# Reshaping a nanobody against an AsnC/Lrp family protein

The target is a Rhizobiaceae protein containing the ligand-binding domain of the AsnC/Lrp transcription regulators. The site covers a helical stretch, the loop after it and the adjoining beta strand, plus a patch near the N-terminus.

Target sequence: MKPIFVQLQCAPGKTYEVADEIYRKEIVSEMYSTSGDYDLLLKVYVEEGQDIGKFINDNIATVPGISRSLTTLTFNAF

Starting nanobody: QVQLQESGGGLVQPGGSLRLSCAASGFTFSDYTMYWVRQAPGEGREWVSVIQDDGDSTYYADSVKGRFTIARDNVKNTLYLLMDSLKSDDTAVYYCAATDFSRPTYDFETHWGQGTQVTVSS

In silico complex, binder last:
Amino acid sequence: MKPIFVQLQCAPGKTYEVADEIYRKEIVSEMYSTSGDYDLLLKVYVEEGQDIGKFINDNIATVPGISRSLTTLTFNAF
Amino acid sequence: QVQLQESGGGLVQPGGSLRLSCAASGFTFSDYTMYWVRQAPGEGREWVSVIQDDGDSTYYADSVKGRFTIARDNVKNTLYLLMDSLKSDDTAVYYCAATDFSRPTYDFETHWGQGTQVTVSS
């Protein structure tokens, strides 16, 4: 398994509602509020061959209150 | 290019019904999650309902549960909102929205229609 990182930009005033919905889905290993252009940072472990696009569409894009997301894939470097 | 156009809004009496439609083009409609979002004057946006690509609804706002039904027709590339038992506080501009899913980064961005006005007044 390797982690991916997903950053979420939430609609004004919606960050806690988004975080709560994602928490209840039990799909992330870690979640943090962040400063800057994005409001939440998610750490998600994915299996080799997992359809990341389908995962994001089914579990993240369906959460009310998200304006955009950015996904960072990781490579084994350490 | 994602294009979304809402229709079906209008003036309706309390307790009445409306069906909103959103015609979609410029993307593979059946692959995308769709949304209805409303905004009343001087208020923030409220996500009213969300429907997945396979037609399963995944969200209704507490304020509309039991009164509104989201539906999609993937053959006609059309999203619907069936609104029953309308109340004065349902008065808002209603927007259709869709997730534009970017590959290979798996990023997405929400695209919005122009909105349709729903006014509930006697």

Every structure and binding outcome here is predicted by computer, and none has been measured. Residues are numbered sequentially along each chain, not by an antibody scheme. Each round modifies the template, meaning the best design so far. The first template has no reliably predicted position on the target.

## Round 1: T110S

T110S, in the binder's CDR3 loop, reduces predicted binding. Serine keeps threonine's hydroxyl and drops its methyl, but neither version docks convincingly, so contacts cannot explain the result.

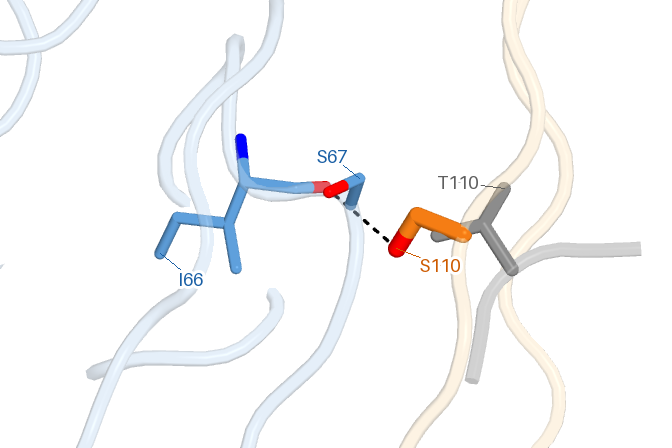
T110S near target Ile66 and Ser67, with the old side chain gray, the new one orange and target residues blue. Throughout, dashed lines are the polar contacts of just the one model drawn; the description keeps to bonds found in a majority of the models.

## Round 2: T110F

With T110F, computed binding goes down. An aromatic ring replaces a small polar side chain, and the placement remains uncertain. The binder keeps Thr110.

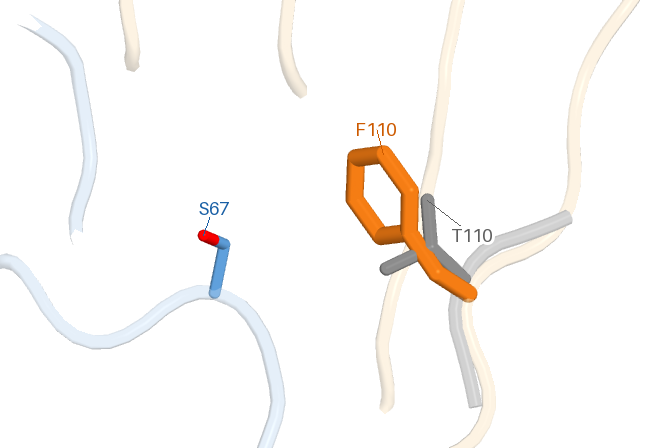
T110F beside target Ser67, with the old binder superimposed on the new pose.

## Round 3: Y106L/D107F/F108L

Predicted affinity is lower for Y106L/D107F/F108L. This CDR3 stretch becomes more hydrophobic without settling into a dependable binding mode, and the template stays.

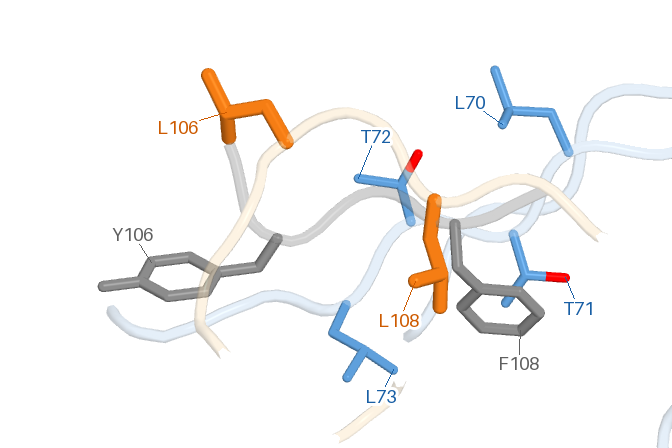
Y106L and F108L near target Leu70 to Leu73, with the old binder overlaid on the new pose.

## Round 4: Q52N/S57K/S102N

Q52N/S57K/S102N leaves predicted binding essentially unchanged. A pose does emerge: binder Asn52 hydrogen-bonds to target Asp58, binder Lys57 rests against the same aspartate, and binder Asn102 finds no consistent partner. These contacts bring no clear gain, so the substitutions are dropped.

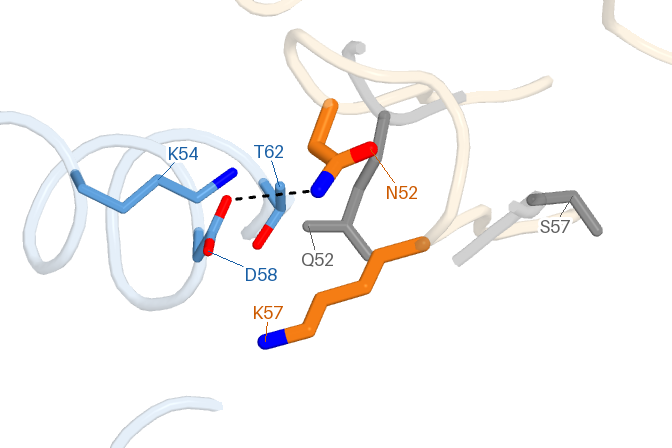
Q52N and S57K with target Lys54, Asp58 and Thr62.

## Round 5: F101I/Y106N/F108H

The modelled interface deteriorates with F101I/Y106N/F108H. Large CDR3 aromatics give way to smaller side chains, but the docking is too uncertain to supply a reason. The starting design remains the template.

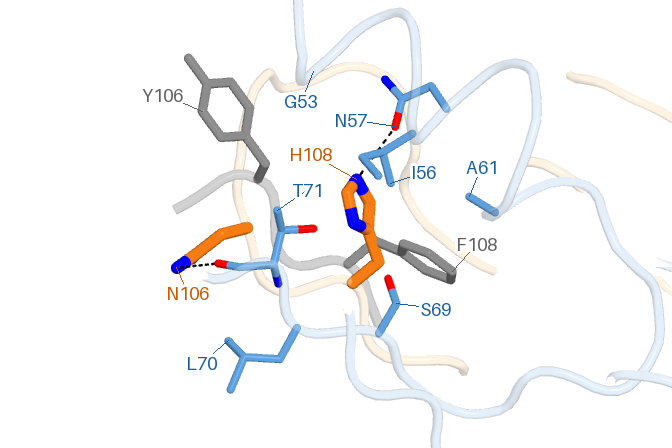
Y106N and F108H among target residues including Ile56, Ser69 and Thr71.

## Round 6: D31N/S57I/R103Y

D31N/S57I/R103Y improves predicted binding and becomes the template. The nanobody now has a defined pose, yet none of the new residues touches the target consistently. Direct contacts do not explain the gain, and no single substitution can take the credit.

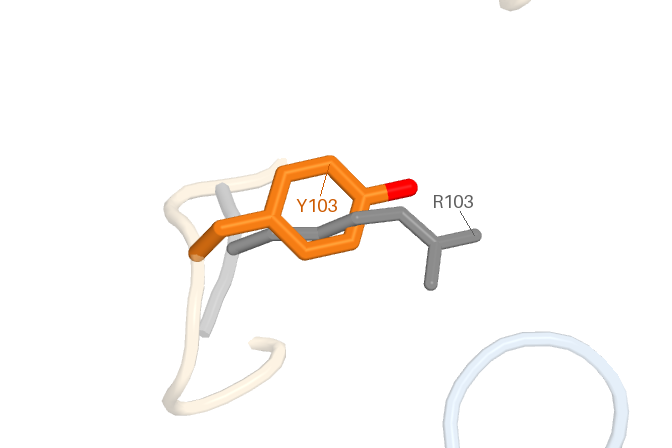
R103Y, with no target residue near enough to draw.

## Round 7: Q52S/T110D

Computed binding goes down sharply with Q52S/T110D. In the template, binder Gln52 hydrogen-bonds to target Asp58, while binder Thr110 bonds to the backbone of target Ile66 and Ser67. The variant loses its reliable pose and is discarded. Aspartate may be a poor stand-in for threonine, whose hydroxyl can donate a hydrogen bond, though this round does not separate the substitutions.

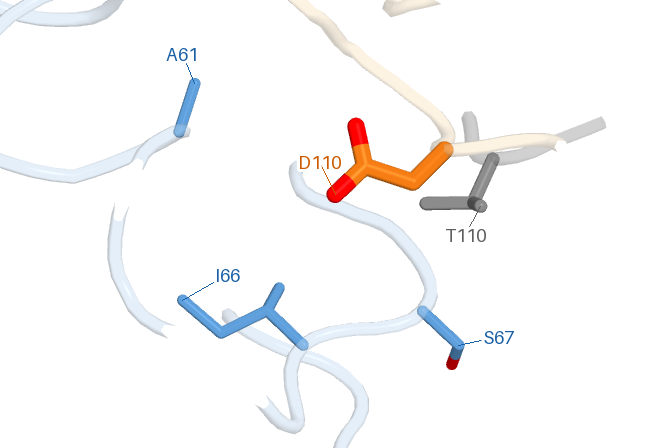
T110D with target Ala61, Ile66 and Ser67.

## Round 8: Y59I/T99Y/P104W

For Y59I/T99Y/P104W, predicted affinity is much lower. Beforehand, binder Tyr59 lies against target Pro64, and binder Thr99 and Pro104 graze target Ala61 and Leu73, respectively. Afterwards, the nanobody cannot be placed with confidence. Losing the ring against proline or crowding the interface could be responsible. The template stands.

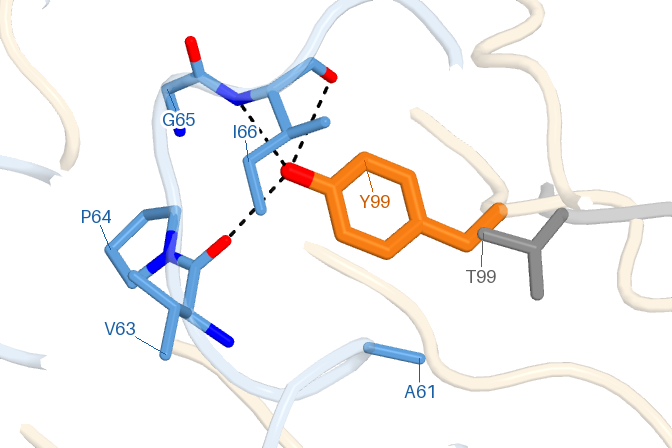
T99Y near target Ala61 and the loop from Val63 to Ile66.

## Round 9: T33V/Q52S/F101V

The modelled interface improves with T33V/Q52S/F101V, and the set is carried forward. Binder Val33 trades threonine's hydrogen bond to target Asn57 for packing against Asn57, Ala61 and Thr62. Binder Val101 keeps phenylalanine's contacts with target Ile56 and Asn57, using less bulk.

In CDR2, Ser52 gives up the bond to target Asp58, while binder Val50 meets target Thr62 and binder Asp54 forms a salt bridge with target Lys54. The gains apparently outweigh binder Asp53 approaching the like-charged target Asp58. Since Q52S is tolerated here, T110D looks the likelier cause of round 7's drop.

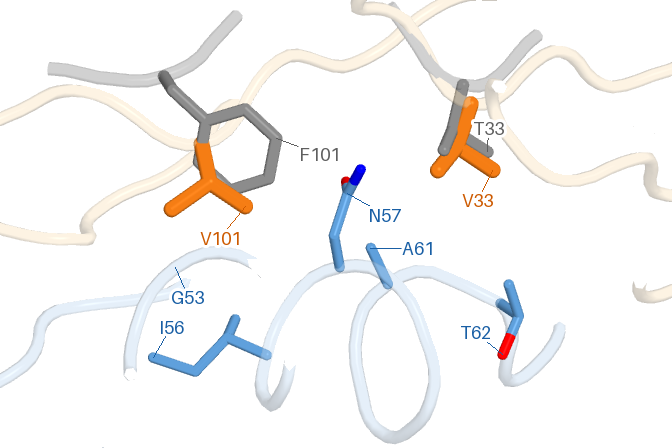
T33V and F101V with target Gly53, Ile56, Asn57, Ala61 and Thr62.

## Round 10: Y32A/D107N

With Y32A/D107N, computed binding goes up, giving a new template. Binder position 32 has no lasting contact either way, and Asn107, like the aspartate, touches target Leu70 and bonds to the Thr71 backbone. The benefit may be indirect: binder Asn31 gains a backbone hydrogen bond to target Asn57, and binder Asp53 a salt bridge with target Lys54.

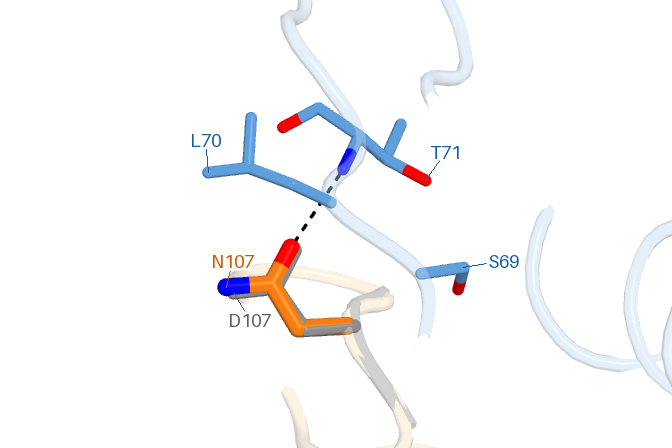
D107N beside target Ser69, Leu70 and Thr71.

## Round 11: N31S/T99F/P104W

Predicted binding is greatly reduced by N31S/T99F/P104W, which is set aside. Binder Ser31 keeps the backbone bond, and Phe99 presses against target Ala61 and Ser69, but binder Trp104 loses proline's light touch on target Leu73. Framework residues Arg45 and Trp47 also let go of target Lys14. As in round 8, bulk at binder position 99 or 104 may displace the nanobody.

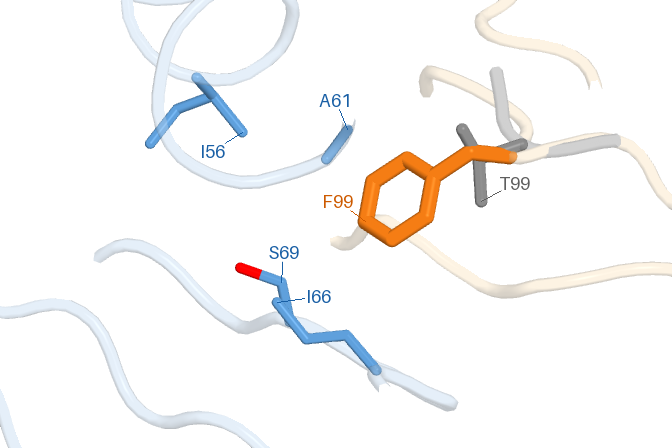
T99F among target Ile56, Ala61, Ile66 and Ser69.

## Round 12: D53T/I57N/N107Y

The modelled interface deteriorates badly with D53T/I57N/N107Y. CDR2 loses its salt bridges to target Lys54, along with isoleucine's contact with target Asp58. Binder Tyr107 reaches target Arg68 and Leu70, but the hydrogen bonds from binder positions 106 and 107 to target Thr71 disappear. Weakened polar anchoring on both helix and strand is a plausible cause, and the template is retained.

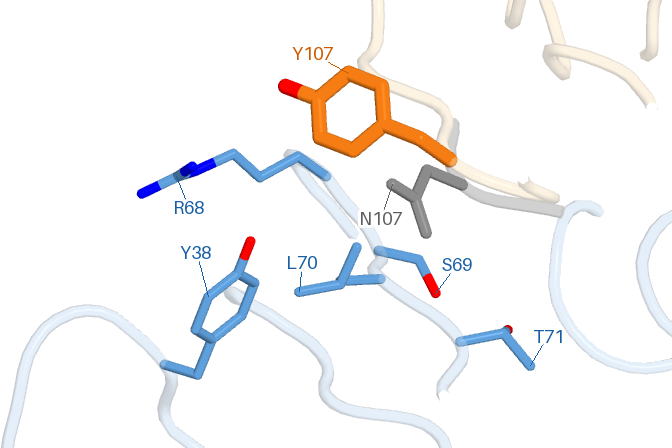
N107Y with target Tyr38 and Arg68 to Thr71.

## Round 13: V101L/F108L

Predicted affinity is about level after V101L/F108L, so the template stays. Binder Leu101 shifts to target Gly53. Binder Leu108 loses the ring's contacts with target Ile60, Ile66 and Arg68, but still meets Ile56 and Ala61 and pairs with the Ser69 backbone. A smaller hydrophobic residue seems adequate here, at least in this combination.

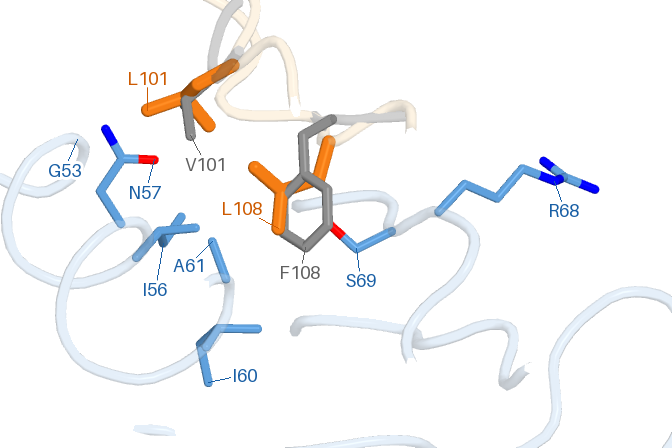
V101L and F108L with target residues including Gly53, Ile56, Ile60 and Ser69.

## Round 14: T99N

Predicted affinity is higher with T99N, which joins the template. Where threonine only brushes target Ala61, asparagine hydrogen-bonds to its backbone. Binder Tyr35 also gains bonds to the backbone of target Thr62 and Val63. The credit belongs to this lone substitution, probably because a compact amide suits the exposed carbonyls typical of a helix end.

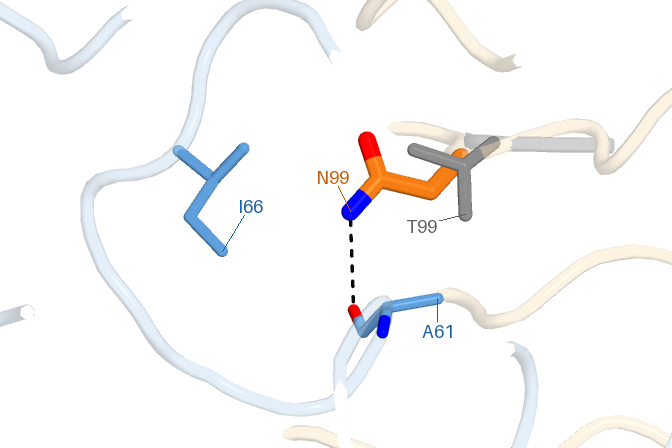
T99N beside target Ala61 and Ile66.

## Round 15: V33L/Y35Q/S52H

V33L/Y35Q/S52H sends computed binding steeply down and is not kept. In the template, binder Val33 fits against the helix, and Tyr35 bonds to the backbone of target Ala61 through Val63 while covering Thr62 and Pro64. The variant has no trustworthy pose. Removing the tyrosine while enlarging binder residues 33 and 52 may spoil a close fit.

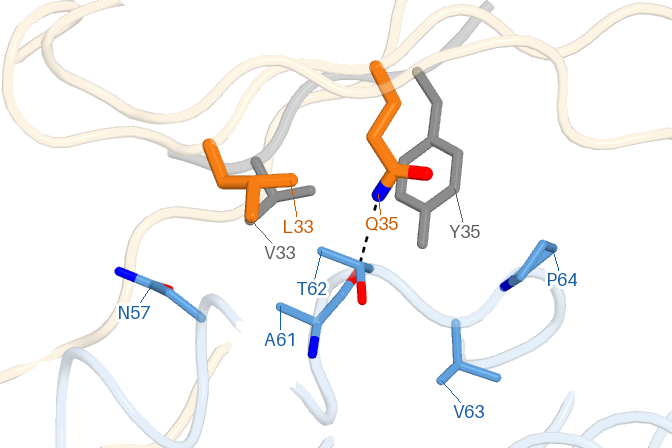
V33L and Y35Q with target Asn57 and Ala61 to Pro64.

## Round 16: V33S/Y35W/V101H

With V33S/Y35W/V101H, predicted binding is strongly reduced. Binder Ser33 and His101 both hydrogen-bond to target Asn57, but give up packing on target Ala61, Thr62 and Ile56. Binder Trp35 retains only the Ala61 backbone bond, and binder Tyr59 leaves target Pro64. The new polar contacts seem not to repay these losses, and the template holds.

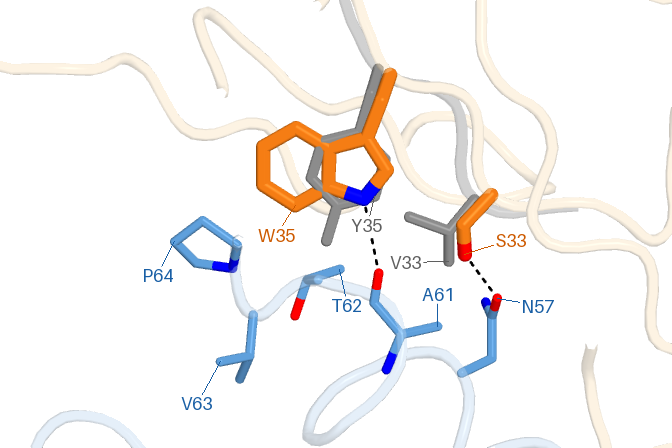
V33S and Y35W with target Asn57 and Ala61 to Pro64.

## Round 17: D56G/V101F

D56G/V101F gives far lower predicted affinity and is rejected. Binder position 56 has no regular partner in either form, while Phe101 adds target Gly53 to valine's contacts. However, binder Tyr35 loses its bond to target Thr62, and binder Asn107 leaves target Leu70. Other contacts are gained, so the size of the drop is not well explained; the ring may shift the pose, or glycine may loosen CDR2.

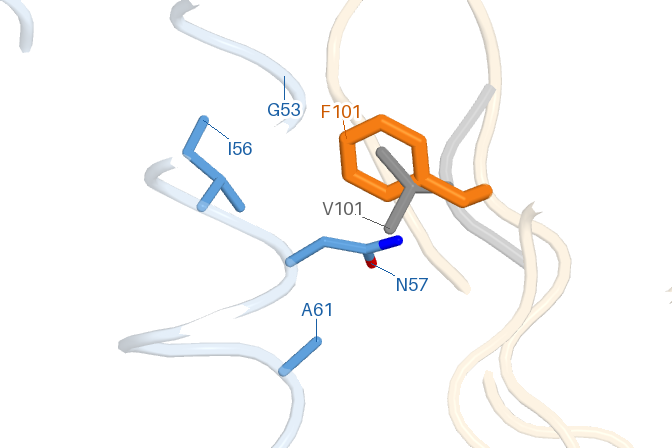
V101F with target Gly53, Ile56, Asn57 and Ala61.

## What this target wants from a binder

The best design is the template from round 14, carrying D31N/Y32A/T33V/Q52S/S57I/T99N/F101V/R103Y/D107N. Its predicted binding is greatly improved over the start, and its interface is confidently modelled.

Final sequence: QVQLQESGGGLVQPGGSLRLSCAASGFTFSNAVMYWVRQAPGEGREWVSVISDDGDITYYADSVKGRFTIARDNVKNTLYLLMDSLKSDDTAVYYCAANDVSYPTYNFETHWGQGTQVTVSS

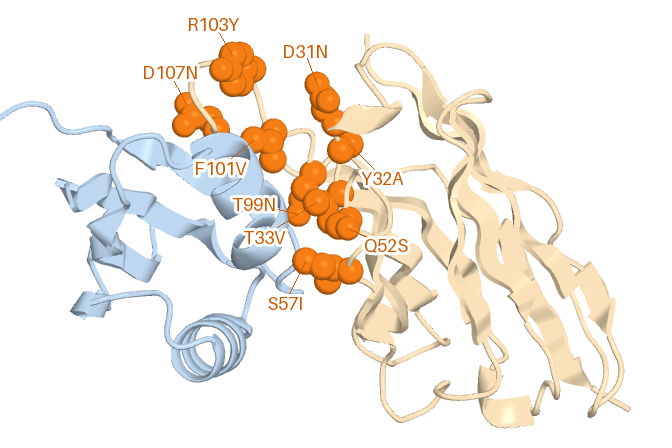
The final complex, with the target pale blue, the binder pale orange and side chains that differ from the start as orange spheres.

Along the target's strand, the predictions favor a CDR3 that hydrogen-bonds to the backbone. Binder Tyr106 and Asn107 hold target Thr71, and binder Thr110 holds target Ile66 and Ser67. Between them, position 108 pairs with target Ser69 and supplies a hydrophobic side chain, phenylalanine or possibly leucine.

At the helix and following loop, they favor compact valines at binder positions 33 and 101, with Asn99 and Tyr35 as hydrogen-bond partners for the target backbone. The binder's aromatic Trp47 and Tyr59 cover target Pro64, and an acidic CDR2, notably Asp54, faces target Lys54.

The predictions argue against replacing binder Thr110. They also disfavor aromatics at binder positions 99 and 104, replacing Tyr35 and losing the salt bridges to target Lys54, although those warnings come from combined substitutions. Overall, they favor close-fitting side chains and backbone hydrogen bonds over added bulk.